The target is DNA topoisomerase IV from Flavobacteriaceae, possibly just one domain of it.

Here is its sequence: MIKNILYTAFLSLFISSCYQPERDCEKYKTGTFKFTYEVGDTIKEGKFIRTDDYSVDYYENKVDSATVRWFNDCEFVLQDINSKTAIHYKIISTTDSSYTFQYNSAVKDPNKKLVVKTGTAIKTN

And here is our starting nanobody, numbered sequentially along the chain: DVQLVESGGGLVQPGGSLRLSCAASESISRFIYMAWYRQGPGEQRELVAVILRNGRIEYADSVKGRFTISRDNAKNMVYLLMSNLRPEDTAVYYCNRNRGAPWGQGTQVTVSS

Predicted complex (target, then binder):
């Protein structure tokens, strides 16, 4: 009787735990990363390096740079060096080698609909 | 605002070496990166090498093991040491510090027998 109650409570705890995704955002705060994107029917690969205070992207024979500011363990803003463009990022899930994120413009315009997009980055170093 | 002037190009035989220089008109220590690009005849400008403010370096696959980027913050200089040069390295070489900056005149490298 007590055994059956303990097993039921134990199973309930495991079920509850399975519905709360874990995020190890600290693992992805800095490093070297790869991502893919489409150009027509061709899949291309990009790379970026993020440090504590800046990020550098490499794609299509270009280099872009931004400053990095973290709000909490899983959310940050990239501010372009040469423009007023700023993008807010939120890491929404992590794996052993990758993270999935949401992003949107950090410059709010009350007259425009907020567009939130998603992406995935693979940590390579 | 910041002026970048490339120099050190020339005519060299295959297997030879050259050191390119990029002189800046003001301090380079605060730039997030400095980069070398090249543009061959009829080709698009392509990234060759990047050095980040924290000292991390990235190379295009075609030049890995042959080219070395470095900088001297005290002299406001960035260098590209090119070794074991090949005819396909023939191009005008440019340095730059961000994508929006104007391109300089560049320095011509010609690898030919």

The structures you will hear about are computer models, and every effect on binding is predicted from them rather than measured.

Let's begin with E58Q. The binder's E58, in CDR2, forms a salt bridge with the target's K47 and rests against I49 and Y58. For this variant, the predicted strength of binding shrinks sharply. The model can no longer place the nanobody with confidence, so we have no new contacts to inspect. Glutamine is nearly the same shape as glutamate but neutral, which suggests that the charge facing K47 matters.

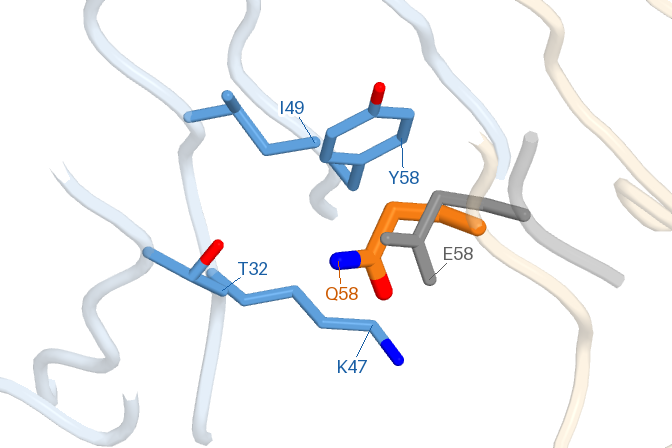
E58Q near the target's T32, K47, I49 and Y58, with the old side chain in gray, the new one in orange and target residues in blue. Throughout, dashed lines are the polar contacts of just the one model drawn; the text follows the consensus of the predictions, so the two can differ.

Now to CDR1 and Y33K. The binder's tyrosine lies against the target's V63 and S65 and hydrogen bonds to the V63 backbone. It seems from the prediction that Y33K is inconsequential for binding, so we keep the starting design. The lysine stretches along V63, D64 and S65. The binder's Y37 now bonds to the V63 backbone, its L47 makes a backbone hydrogen bond with the target's N61, and its V50 reaches V63. These gains may offset the missing ring.

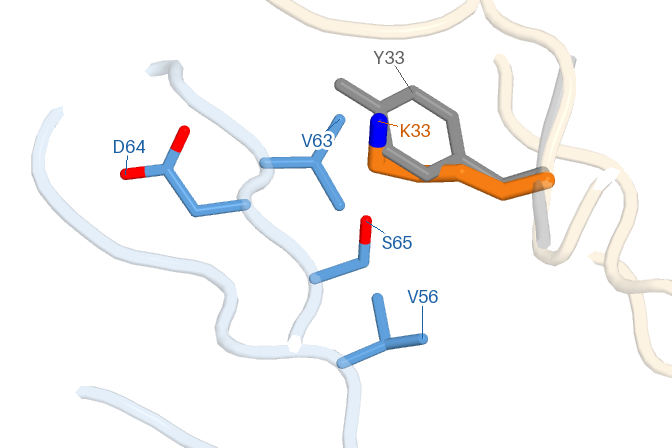
Y33K with the target's V56, V63, D64 and S65.

Next door, we try I32L. The binder's isoleucine sits against the target's Y54, S65 and I81. Carrying I32L, the nanobody is predicted to be a much weaker binder than the best design so far. No reliable binding arrangement emerges. Leucine is just as large and greasy but branches farther from the backbone, so I would infer that shape counts here.

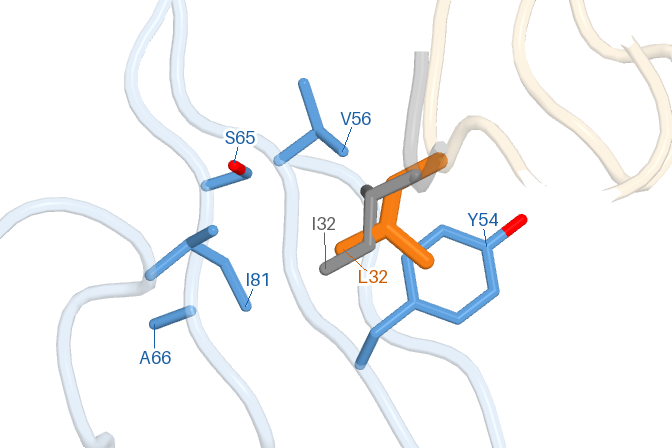
I32L with the target's Y54, V56, S65, A66 and I81.

Then comes Y33W, again replacing the tyrosine that touches the target's V63 and S65. Under Y33W, computed affinity for the target goes down. The tryptophan contacts V56 and V63 and hydrogen bonds to S65. Elsewhere, though, the binder's N54 loses a hydrogen bond to the target's Y54, and its R99 leaves both K62 and the salt bridge with D64. The larger ring may fit only by shifting the rest of the interface.

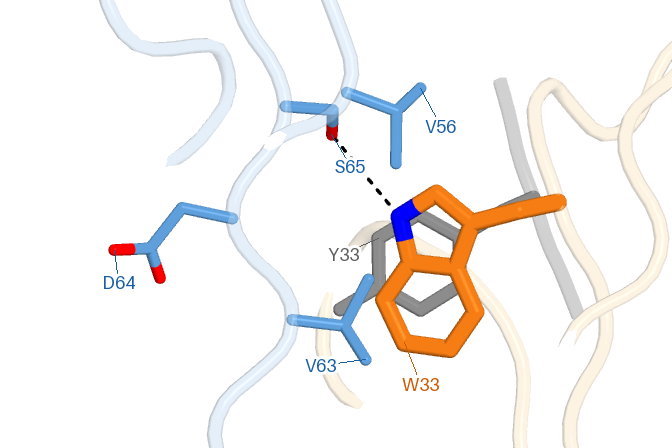
Y33W with the target's V56, V63, D64 and S65.

Over in CDR3, consider R99K. This arginine pairs with the target's D64 but also presses against K62, a like charge. For the R99K variant, the predicted strength of binding persists, and the starting design stays. Lysine keeps the salt bridge and gives up the contact with K62. Either positive side chain appears able to serve D64.

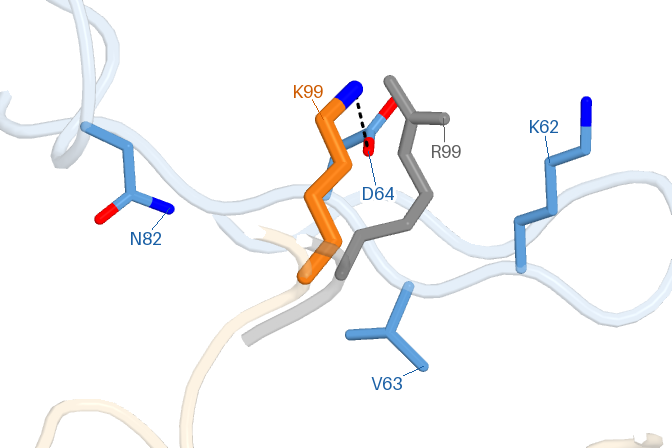
R99K with the target's K62, V63, D64 and N82.

With Y33A, we trim that tyrosine to a methyl group, removing the ring that lies on the target's V63 and S65. In the model, Y33A seems unfavorable to binding. Alanine only grazes S65. The binder's Y37 and R99 pick up hydrogen bonds to the V63 backbone, and its N98 reaches the target's I81, but these apparently cannot make up for the lost side chain.

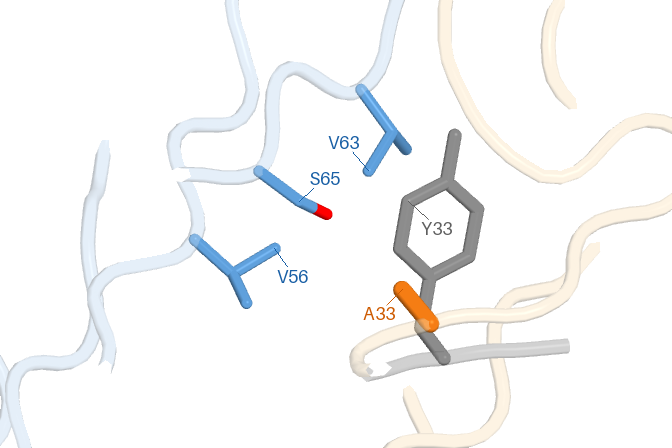
Y33A with the target's V56, V63 and S65.

Back in CDR2, we have R53Y. The binder's arginine forms a salt bridge with D53, in a target loop, and leans on Y54. Carrying R53Y, the nanobody is expected to bind about as well as the best design so far, which stays in place. The tyrosine keeps the Y54 contact and hydrogen bonds to T51. The binder's N54 loses its hydrogen bonds to Y54 and its K64 comes near the target's like-charged K47, while its N98 and R99 gain bonds to N82. It looks like an even trade, with the salt bridge replaceable.

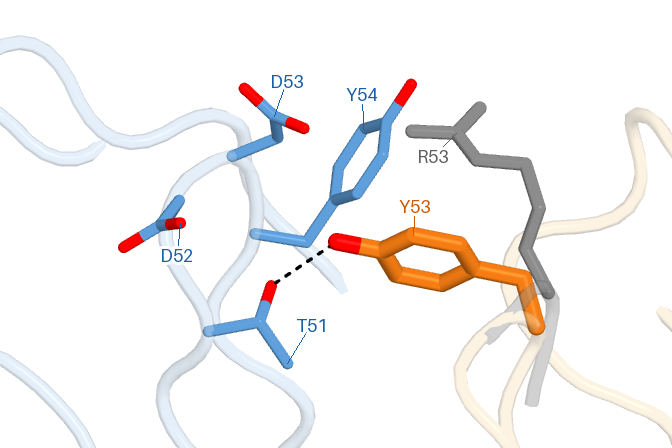
R53Y with the target's T51, D52, D53 and Y54.

One position along is N54K. The binder's asparagine lies against the target's Y54, hydrogen bonding to it through both backbone and side chain. Under N54K, predicted affinity drops steeply. The model finds no convincing way to dock this variant. Since R53Y lost those hydrogen bonds at no net cost, their loss may not be the whole story. A long positive side chain may simply fit badly here.

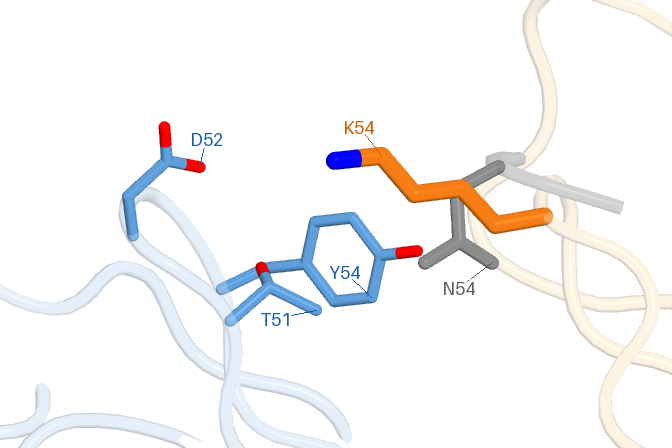
N54K with the target's T51, D52 and Y54.

Staying in CDR2, take V50Y. The binder's valine rests on the ring of the target's Y58. For this variant, the computed strength of binding falls a long way. The complex is too uncertain to read contacts from. My guess is that a tyrosine has no room where the valine was already touching the target.

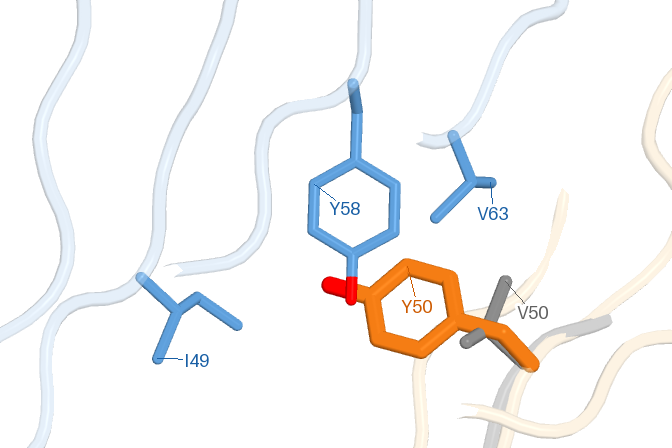
V50Y, laid onto the earlier design's pose, with the target's I49, Y58 and V63.

Now Y33H, at the tyrosine that contacts the target's S65 and bonds to the backbone of V63. It seems that Y33H is favorable to predicted binding, and this becomes the best design so far. Histidine lies against V63 and D64 and hydrogen bonds to S65. In the binder's framework, Y37 bonds to the V63 backbone, E46 touches the target's N61, and L47 makes a backbone bond with N61, while L52 and E58 in CDR2 let go of the target's I49.

Notice that tryptophan also bonded to S65, and lysine also brought in Y37 and L47, yet neither improved the prediction. The compact polar ring may succeed by doing both at once.

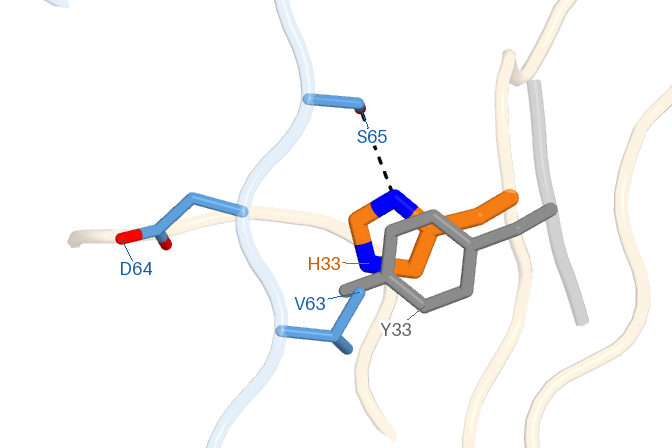
Y33H with the target's V63, D64 and S65.

With H33 in place, we try R97L in CDR3. In this design, the binder's arginine hydrogen bonds to N82 in a target loop. Carrying R97L, the nanobody is probably, going by the model, a weaker binder than the best design so far. The leucine makes no lasting contact with the target. It is shorter and has no polar tip to offer N82, which may explain the loss.

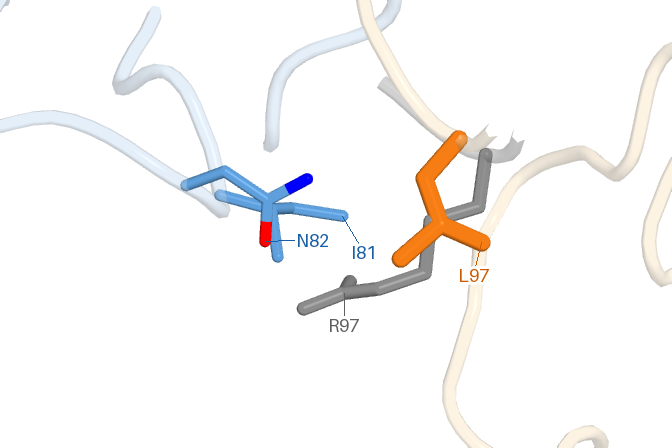
R97L with the target's I81 and N82.

Next is H33G, which removes the side chain that touches the target's V63 and D64 and bonds to S65. Under H33G, modelled affinity goes down sharply. The nanobody has no dependable placement on the target. Glycine probably leaves a gap against that strand, and it may also loosen CDR1.

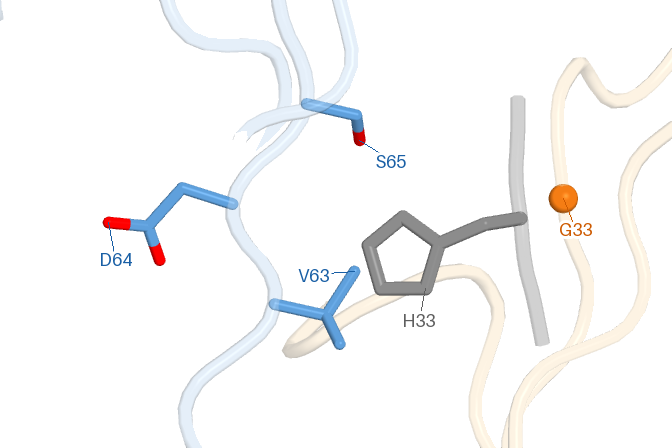
H33G with the target's V63, D64 and S65.

H33T replaces the same histidine, with the same contacts to V63, D64 and S65, by a small polar residue. For the H33T variant, the predicted strength of binding shrinks greatly. Threonine touches only the target's V56, although the binder's L52 gains contact with Y54 and its E58 with I49. Together with alanine and glycine, this suggests that position 33 needs reach, and that polarity alone is not enough.

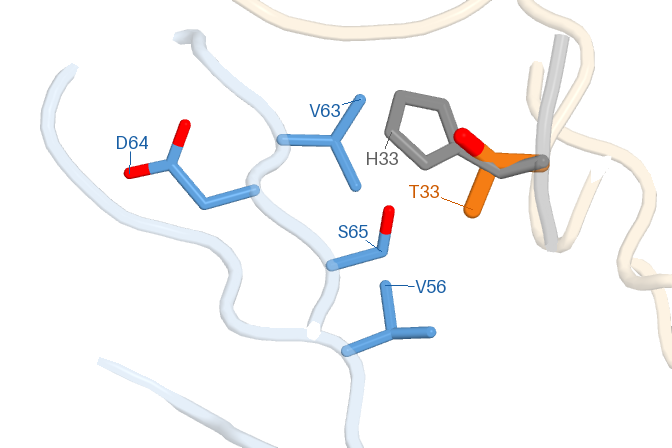
H33T with the target's V56, V63, D64 and S65.

Returning to CDR3, we make N98G. The binder's asparagine rests against the target's N82. The prediction is that N98G makes little difference to binding, so we keep the asparagine. Glycine just brushes V63, D64 and N82, while the backbone of the binder's R99 gains hydrogen bonds to D64 and N82. A more flexible loop may recover what the side chain supplied.

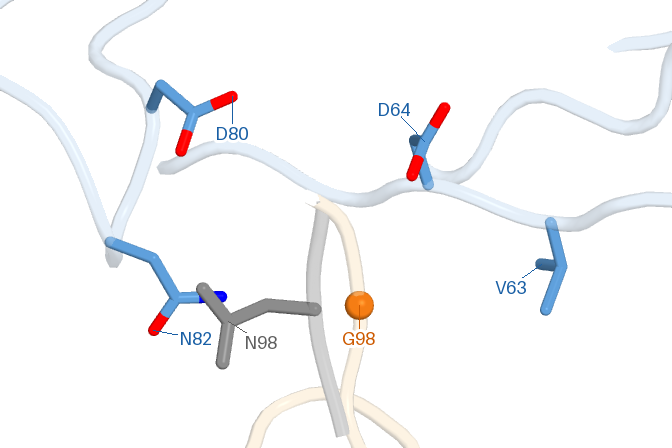
N98G with the target's V63, D64, D80 and N82.

Nearby is G100N, at a CDR3 glycine with no consistent contact with the target. Carrying G100N, the nanobody is predicted to be a stronger binder, and it takes over as the best design so far. The asparagine hydrogen bonds to the target's D80. An amide can donate to a carboxylate, so the gain likely comes from putting an idle position to work.

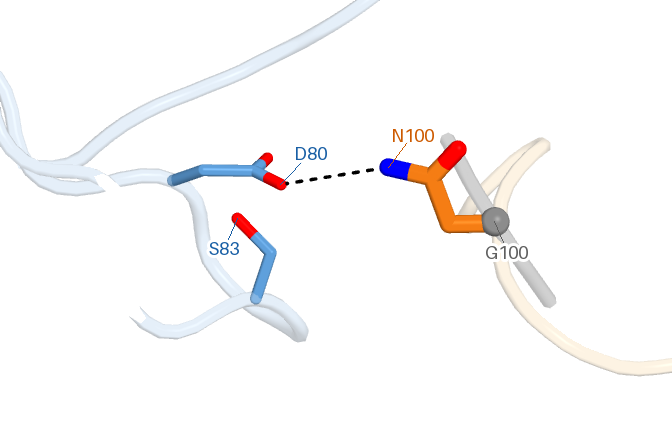
G100N with the target's D80 and S83.

We revisit I32L, now with H33 and N100 present. Here the binder's isoleucine touches the target's Y54, S65, A66 and I81. Under I32L, predicted affinity goes down, and we keep the isoleucine. This time the model does place the nanobody, and leucine touches the very same residues. The contacts therefore don't explain the loss, though both attempts point to a preference for isoleucine's shape.

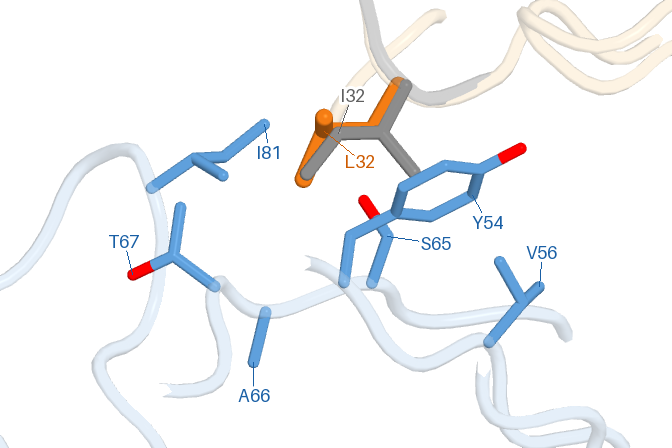
I32L with the target's Y54, V56, S65, A66, T67 and I81.

That leaves Y33H/G100N as the best design overall. It is predicted to bind far better than the starting nanobody, with moderate confidence in the modelled interface.

Here is its sequence: DVQLVESGGGLVQPGGSLRLSCAASESISRFIHMAWYRQGPGEQRELVAVILRNGRIEYADSVKGRFTISRDNAKNMVYLLMSNLRPEDTAVYYCNRNRNAPWGQGTQVTVSS

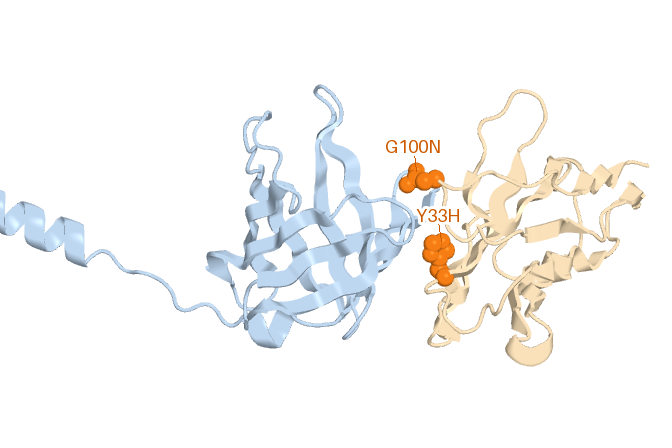
The whole final complex, with the target in pale blue, the binder in pale orange and the Y33H/G100N side chains as orange spheres.

So what does this target want? In CDR1, the predictions favor isoleucine at 32, against the target's Y54 and I81, and histidine at 33, reaching V63 through S65. That histidine comes with framework contacts from the binder's Y37, E46 and L47 to the target's N61 through V63. In CDR2, they favor a small hydrophobic residue at 50 against the target's Y58, asparagine at 54 beside Y54, and a negative charge at 58 for K47. In CDR3, they favor a hydrogen bond donor at 100 for D80 and arginine over leucine at 97, although R97's bond to N82 is not seen in the final model.

There is some freedom: the binder's position 53 accepts arginine or tyrosine, 98 asparagine or glycine, and 99 arginine or lysine facing the target's D64. What the predictions advise against is leucine at 32, small residues or tryptophan at 33, a bulky ring at 50, lysine at 54, and neutralizing the charge at 58.